The target is an RNA polymerase sigma-70 factor (ECF subfamily) from Pedobacter.

Target sequence: MNNSRVHTDQELFEALKGGEVKVFNEIYERYFGLLYRHAYQMLRDRVQAEDVVQDTFQMLLEKCNELELRHSLKAFLYSSIRFRILKQFRHNKVVENYLSTIMALSESTVQTIDIYIEEKELAKRIEDGLSKLPSKMRQIFELSRIDELSYKEISEKLNVTEHTVRKQMSNALKIMRSSFKNSFILFF

Starting binder: MSKATRYIISLLSADDPEDLREKVRAIMDEDPSEETIDAILLGAVLTLDDDEEDDAAKVIAIVS

Predicted starting complex, target first:
Amino acid sequence: MNNSRVHTDQELFEALKGGEVKVFNEIYERYFGLLYRHAYQMLRDRVQAEDVVQDTFQMLLEKCNELELRHSLKAFLYSSIRFRILKQFRHNKVVENYLSTIMALSESTVQTIDIYIEEKELAKRIEDGLSKLPSKMRQIFELSRIDELSYKEISEKLNVTEHTVRKQMSNALKIMRSSFKNSFILFF
Amino acid sequence: MSKATRYIISLLSADDPEDLREKVRAIMDEDPSEETIDAILLGAVLTLDDDEEDDAAKVIAIVS
């Protein structure tokens, strides 16, 4: 009772829903540093971490009236950070290729899917496969599958023939398939 | 099959955003662990378009 002016997270959230703009500043001051540190630990990029935190606060402001929180404002803010970080991983072409494979397999055997569900494990498997590729072949593979360049664009960028690009891609795919040890090779 | 895989497949099969939220609630009733919440958030990222911020916020609220 010594400080009746100190508001709980729930009181701040309800006041924000009621239109009290000044309450947003208190939420921002309470959480910005903590959320930034959390985002930076995962992203290791100051600009991206700041962007994720700003987008999280924008979501809170824009959607607060539509939200019923199960536990707490703190949990909502931290989960929002993780959602936005995962969203950046989704735009990673490797993750997109994995998702296409999972969607195709969701109508087939469960056993095949069981091996490679975790985003970290998929990324590790892909990196292990990429580490087996000779340097030039890896460059061509990454330009094709990650940067989505056509074989013609790759041939022009690297000053090689399209035939060389096709040959290197064929060899790269053979090597990558051997690294996965299951039917998931379809996503490459 | 891991639990994370089962959850993600379930969420990908949702017919619409309300069905997605019902599946999220069922998963949270089964296992409210942090690993499950991460799987749900990934499933929602995979299921929702970039411009469905309203539906994203509602999923985040359910797990929060």

All structures and binding outcomes here are computed predictions, not assay results.

Round 1 applied D38N/L46I/T47Y/V59I to the starting binder. D38 had formed a salt bridge with target R82, L46 grazed target R90, and T47 and V59 made no lasting contact. The result was a better predicted binder and became the reference. N38 hydrogen-bonded to the target's R82 and D114 backbone and lay against its I113 and I115. I46 reached target I102, Y47 met target R177, and both made backbone hydrogen bonds to target R145, while I59 stayed off the interface. The broader contact probably helped, though no swap was tested alone.

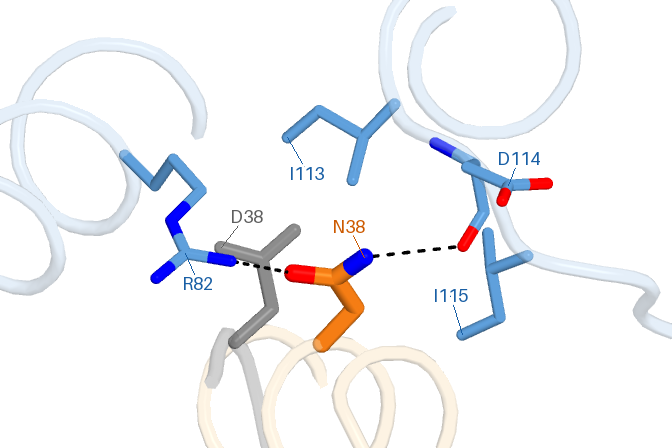
D38N with target R82, I113, D114 and I115; the old side chain is gray, the new one orange and target residues blue. Only one of the repeated predictions is pictured each time, with dashes for its possible hydrogen bonds; the discussion ignores those that don't recur across predictions.

Round 2 tried E34R/A39Q/D50E/D54Q. Binder E34, D50 and D54 had salt bridges to target R82, R90 and K63 respectively, and A39 brushed target I115. Predicted binding was far weaker. Q39 settled against target I115 and Q54 hydrogen-bonded to target E66, but all three bridges vanished and R34 put a positive charge beside R82. Lost charge pairing was the likely cost.

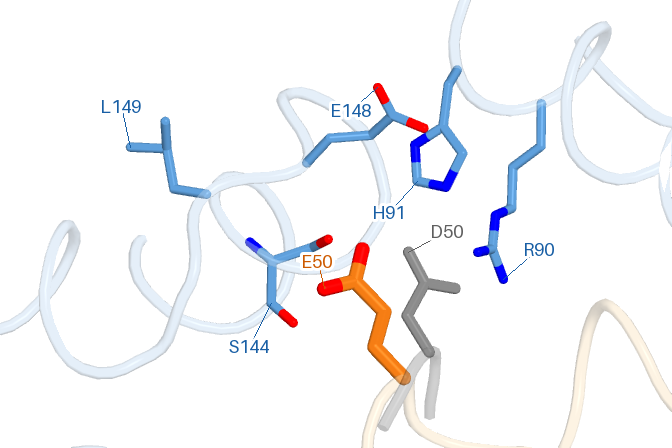
D50E with target R90, H91 and E148, the old binder overlaid on the new pose.

Round 3 was T5H/A14Q/I60V/S64E. T5 and A14 had backbone-mediated hydrogen bonds to target E118 and R177. I60 nestled among target M59, F76, S79, S80 and F83, and S64 hydrogen-bonded to target H71, S72, A75 and S79. By the model, this variant was much less likely to bind. It could not be placed reliably, so I can only suspect that valine underfilled the pocket or glutamate crowded the C-terminal site.

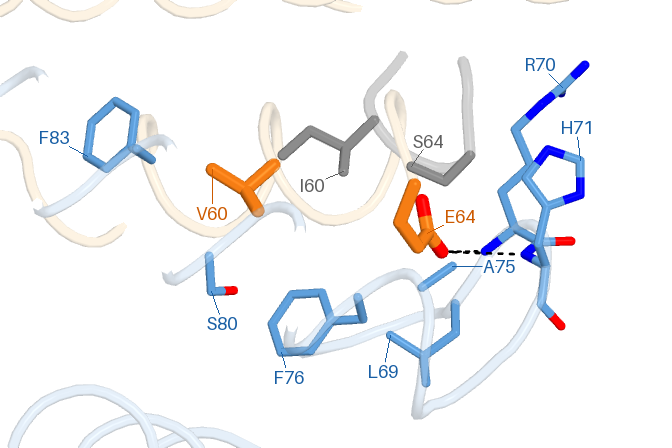
S64E and I60V with target H71, A75, F76 and F83.

In round 4, the swaps were I37D/L42H/I46V/E53Y. I37 had skimmed target S79 and R82, L42 sat among target L86, L105, T109 and I117, I46 touched target I102 and R145, and E53 bridged to target R84 and K87. This was a far poorer predicted binder, again without a trustworthy pose. A polar histidine in a greasy patch and the loss of E53's charge are plausible causes.

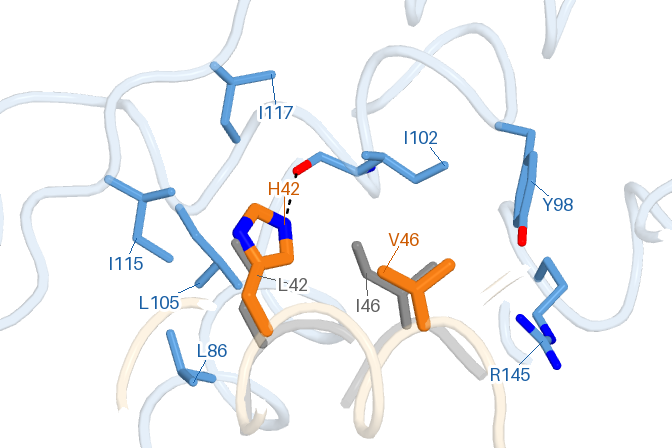
L42H and I46V with target L86, I102, L105 and I117.

Round 5 tested A14Y/D54E. A14's backbone had bonded to target R177, and D54 paired with target K63 while lying near target E66. Predicted binding fell sharply. The binder shifted, Y14 only grazed R177, and E54 lay against the like-charged E66 without bridging to K63. One extra methylene may have misplaced the charge, though the tyrosine could share the blame.

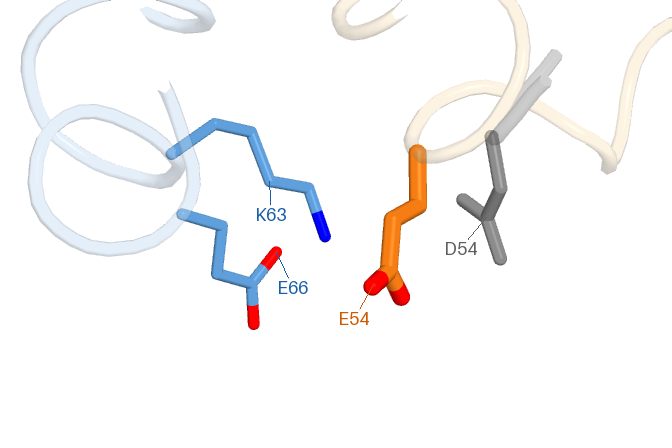
D54E with target K63 and E66.

Round 6 combined E34L/D54H, replacing the binder's salt-bridge partners for target R82 and K63. The variant was less likely to bind, by the model. L34 made only glancing contact with R82, and H54 hydrogen-bonded to target E66. That bond may have offered some compensation, but apparently not enough for two lost bridges.

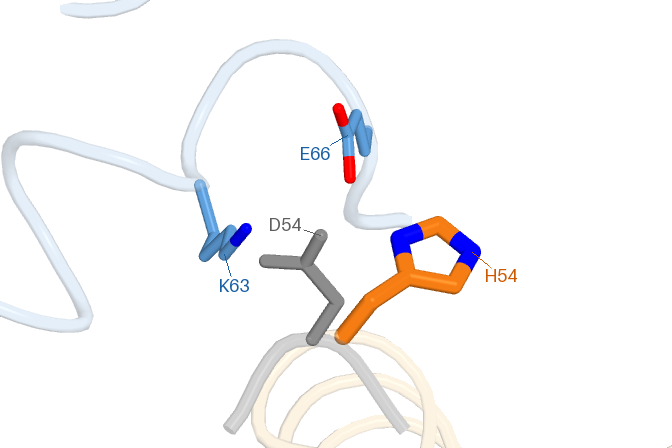
D54H with target K63 and E66.

Round 7 brought S10L/E34D/L42G/A44L. S10 had rested on target F184, E34 paired with target R82, L42 filled the patch around target L105 and I117, and A44 just reached target F83. The outcome was a much poorer predicted binder. L44 gained a firmer hold on F83, but L10 and D34 lost regular contact and G42 hardly reached the target. Glycine probably left a cavity and loosened the helix, and aspartate seemed too short for R82.

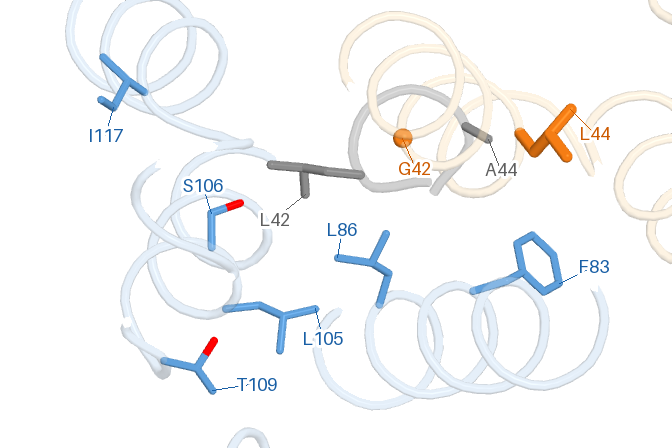
L42G and A44L with target F83, L86, L105 and I117.

Round 8 made the swaps I8V/V45E/D50Q/S64F. I8 had touched target I117 and L122, V45 lay against target F83, L86 and K87, D50 paired with target R90, and S64 bonded around target H71 to S79. Predicted binding was much weaker. E45 took over the R90 bridge, and Q50 found hydrogen bonds to target S144 and L149. However, V8 kept only faint contact, and F64 lacked serine's bonds to target A75 and S79. Those losses, plus a charge beside hydrophobic F83 and L86, may have outweighed the gains.

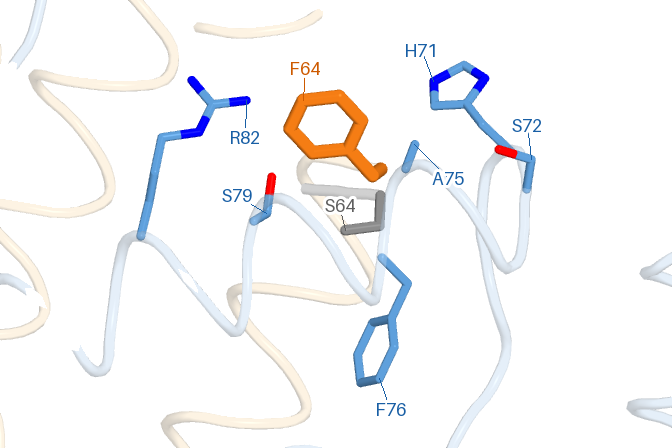
S64F with target H71, S72, A75 and S79.

Round 9 tried D19E/I62T. D19 had no consistent target contact, and I62 only brushed target R70. The model made this variant more likely to bind, and it became the reference, keeping the round 1 swaps too. Neither new side chain gained a contact, although binder M28 picked up a backbone hydrogen bond to R70. The swapped residues' contacts don't explain the gain, so the effect may have been indirect.

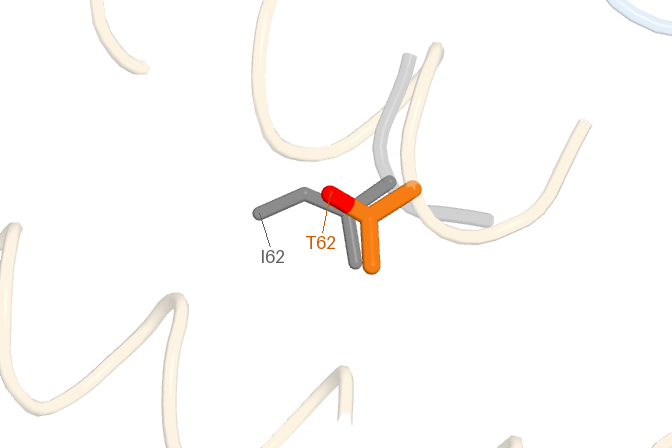
I62T, with no target residue close enough to draw.

Round 10 was I9S/I60M. I9 had leaned on target R125 and F180, and I60 occupied the pocket by target F76 and F83. Predicted binding dropped a long way. The pose moved and S9 lost touch with the target, while M60 kept all of isoleucine's neighbours. That points to the lost hydrophobic contact at position 9, though flexible methionine may also have fitted less well.

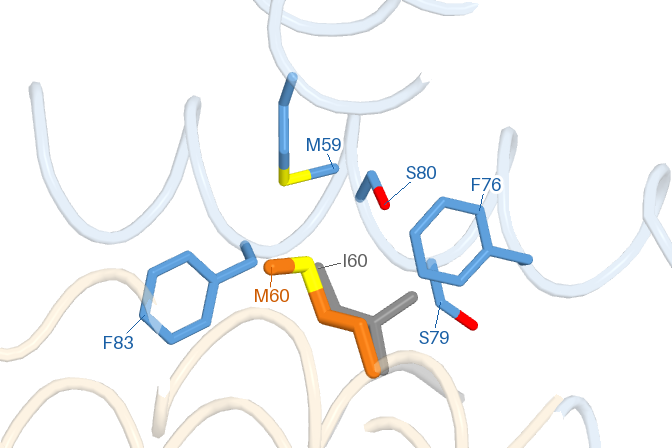
I60M with target M59, F76, S79, S80 and F83.

Round 11 paired S10R/E53Q. S10 had no stable contact in this reference, whereas E53 bridged to target R84 and K87. The pair gave a far poorer predicted binder. R10 found no partner, and Q53 only skimmed its target neighbours. Glutamine has nearly glutamate's shape without its charge, which suggests the charge mattered, although the swap was not isolated.

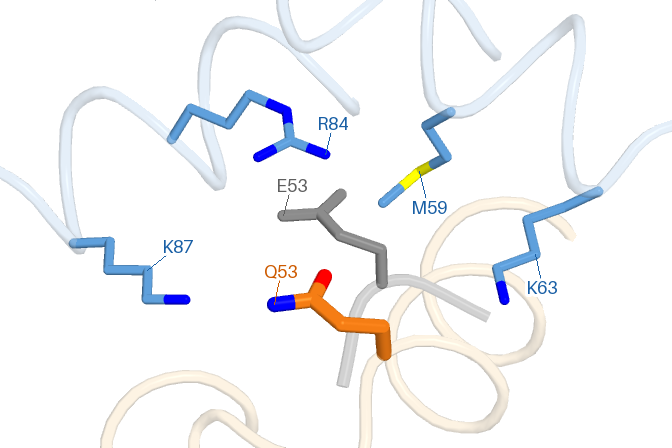
E53Q with target M59, K63, R84 and K87.

For round 12, the swaps were E35K/L42E. E35 had touched target I115 and bonded to the backbone of target Y116, while L42 contacted target L105, T109 and I117. The model rated the variant far less likely to bind. K35 gained a salt bridge to target D114, but E42 gave up the hydrophobic contacts and sat near the like-charged target E118. As with histidine and glycine, losing leucine's nonpolar bulk was a likely problem.

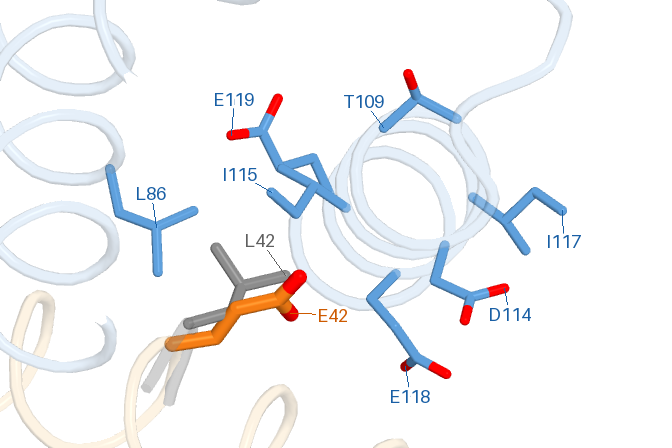
L42E with target L86, T109, I117 and E118.

Round 13 tested R6F/L12F/A14R/I60Y. R6 had no regular partner, L12 rested on target F180, A14 grazed target R177, and I60 filled its pocket beside target F83. Predicted binding was far weaker, and no dependable complex emerged. Tyrosine may have been too large for the pocket, and arginine at 14 could have repelled R177, but both are guesses.

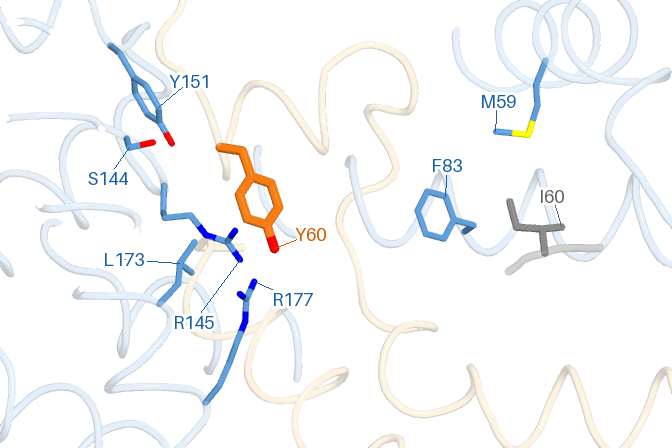
I60Y with target residues including M59 and F83, the variant overlaid on the reference pose.

Round 14 used T5S/A39M. T5 had lain against target E118 and bonded to its backbone, and A39 lightly touched target I115. This made a much poorer predicted binder. The pose changed, M39 met target I185, and S5 lost its contact, while binder S2 let go of target Y116. Threonine's methyl may have steadied the N-terminus, or methionine's bulk may have displaced the binder.

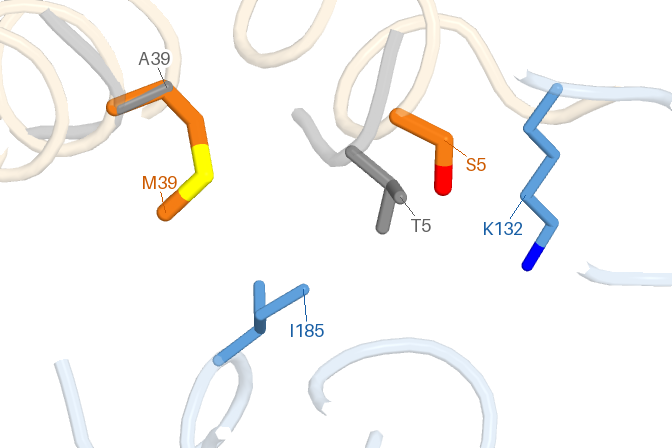
T5S and A39M with target K132 and I185, the old binder overlaid on the new pose.

Round 15 tried L41M/I46V. L41 had contacted target S79 and F83, and I46 touched target I102 and made a backbone bond to target R145. Binding was predicted to be much weaker. M41 kept the same neighbours, and V46 touched target Y98 and I102 but lost the R145 bond. Binder S2 and E35 also lost contacts, hinting at an altered fit, though these changes hardly explain so large a drop.

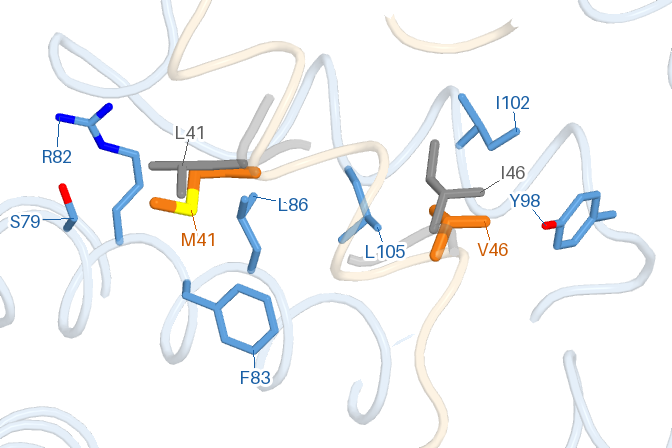
I46V and L41M with target S79, F83, Y98 and I102.

The best design came from round 9 and carried D19E/D38N/L46I/T47Y/V59I/I62T. It was a far better predicted binder than the start, with a confidently modelled interface.

Final binder: MSKATRYIISLLSADDPEELREKVRAIMDEDPSEETINAILLGAVIYLDDDEEDDAAKIIATVS

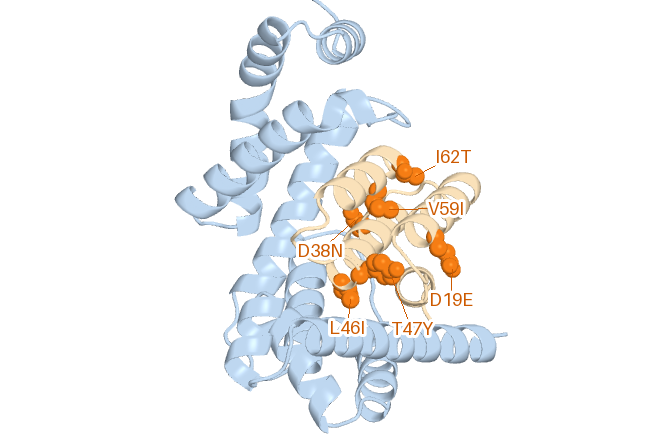
The final complex, target pale blue and binder pale orange, with changed side chains as orange spheres.

Since swaps always came in groups, single-position preferences are inferences. The predictions favor branched hydrophobic side chains at the binder's core contacts: L41, V45 and I60 around target F83, L42 against target L105 and I117, I46 on target I102, I8 on target I117, and I9 and L12 on target F180.

Around that core, they favor acids of the right length: binder E34 for target R82, E53 for target R84 and K87, and D54 for target K63. Small polar residues suit the binder's ends, with S2 and T5 bonding along target Y116 to E118, and S64 along target H71 to S79. Binder N38 and Y47 extend the interface to target I113 to I115 and to R177.

The predictions argue against putting polar residues or glycine in the hydrophobic patches, resizing I60, or neutralizing or reversing those acids. New hydrogen bonds and salt bridges did not rescue variants that gave up these contacts.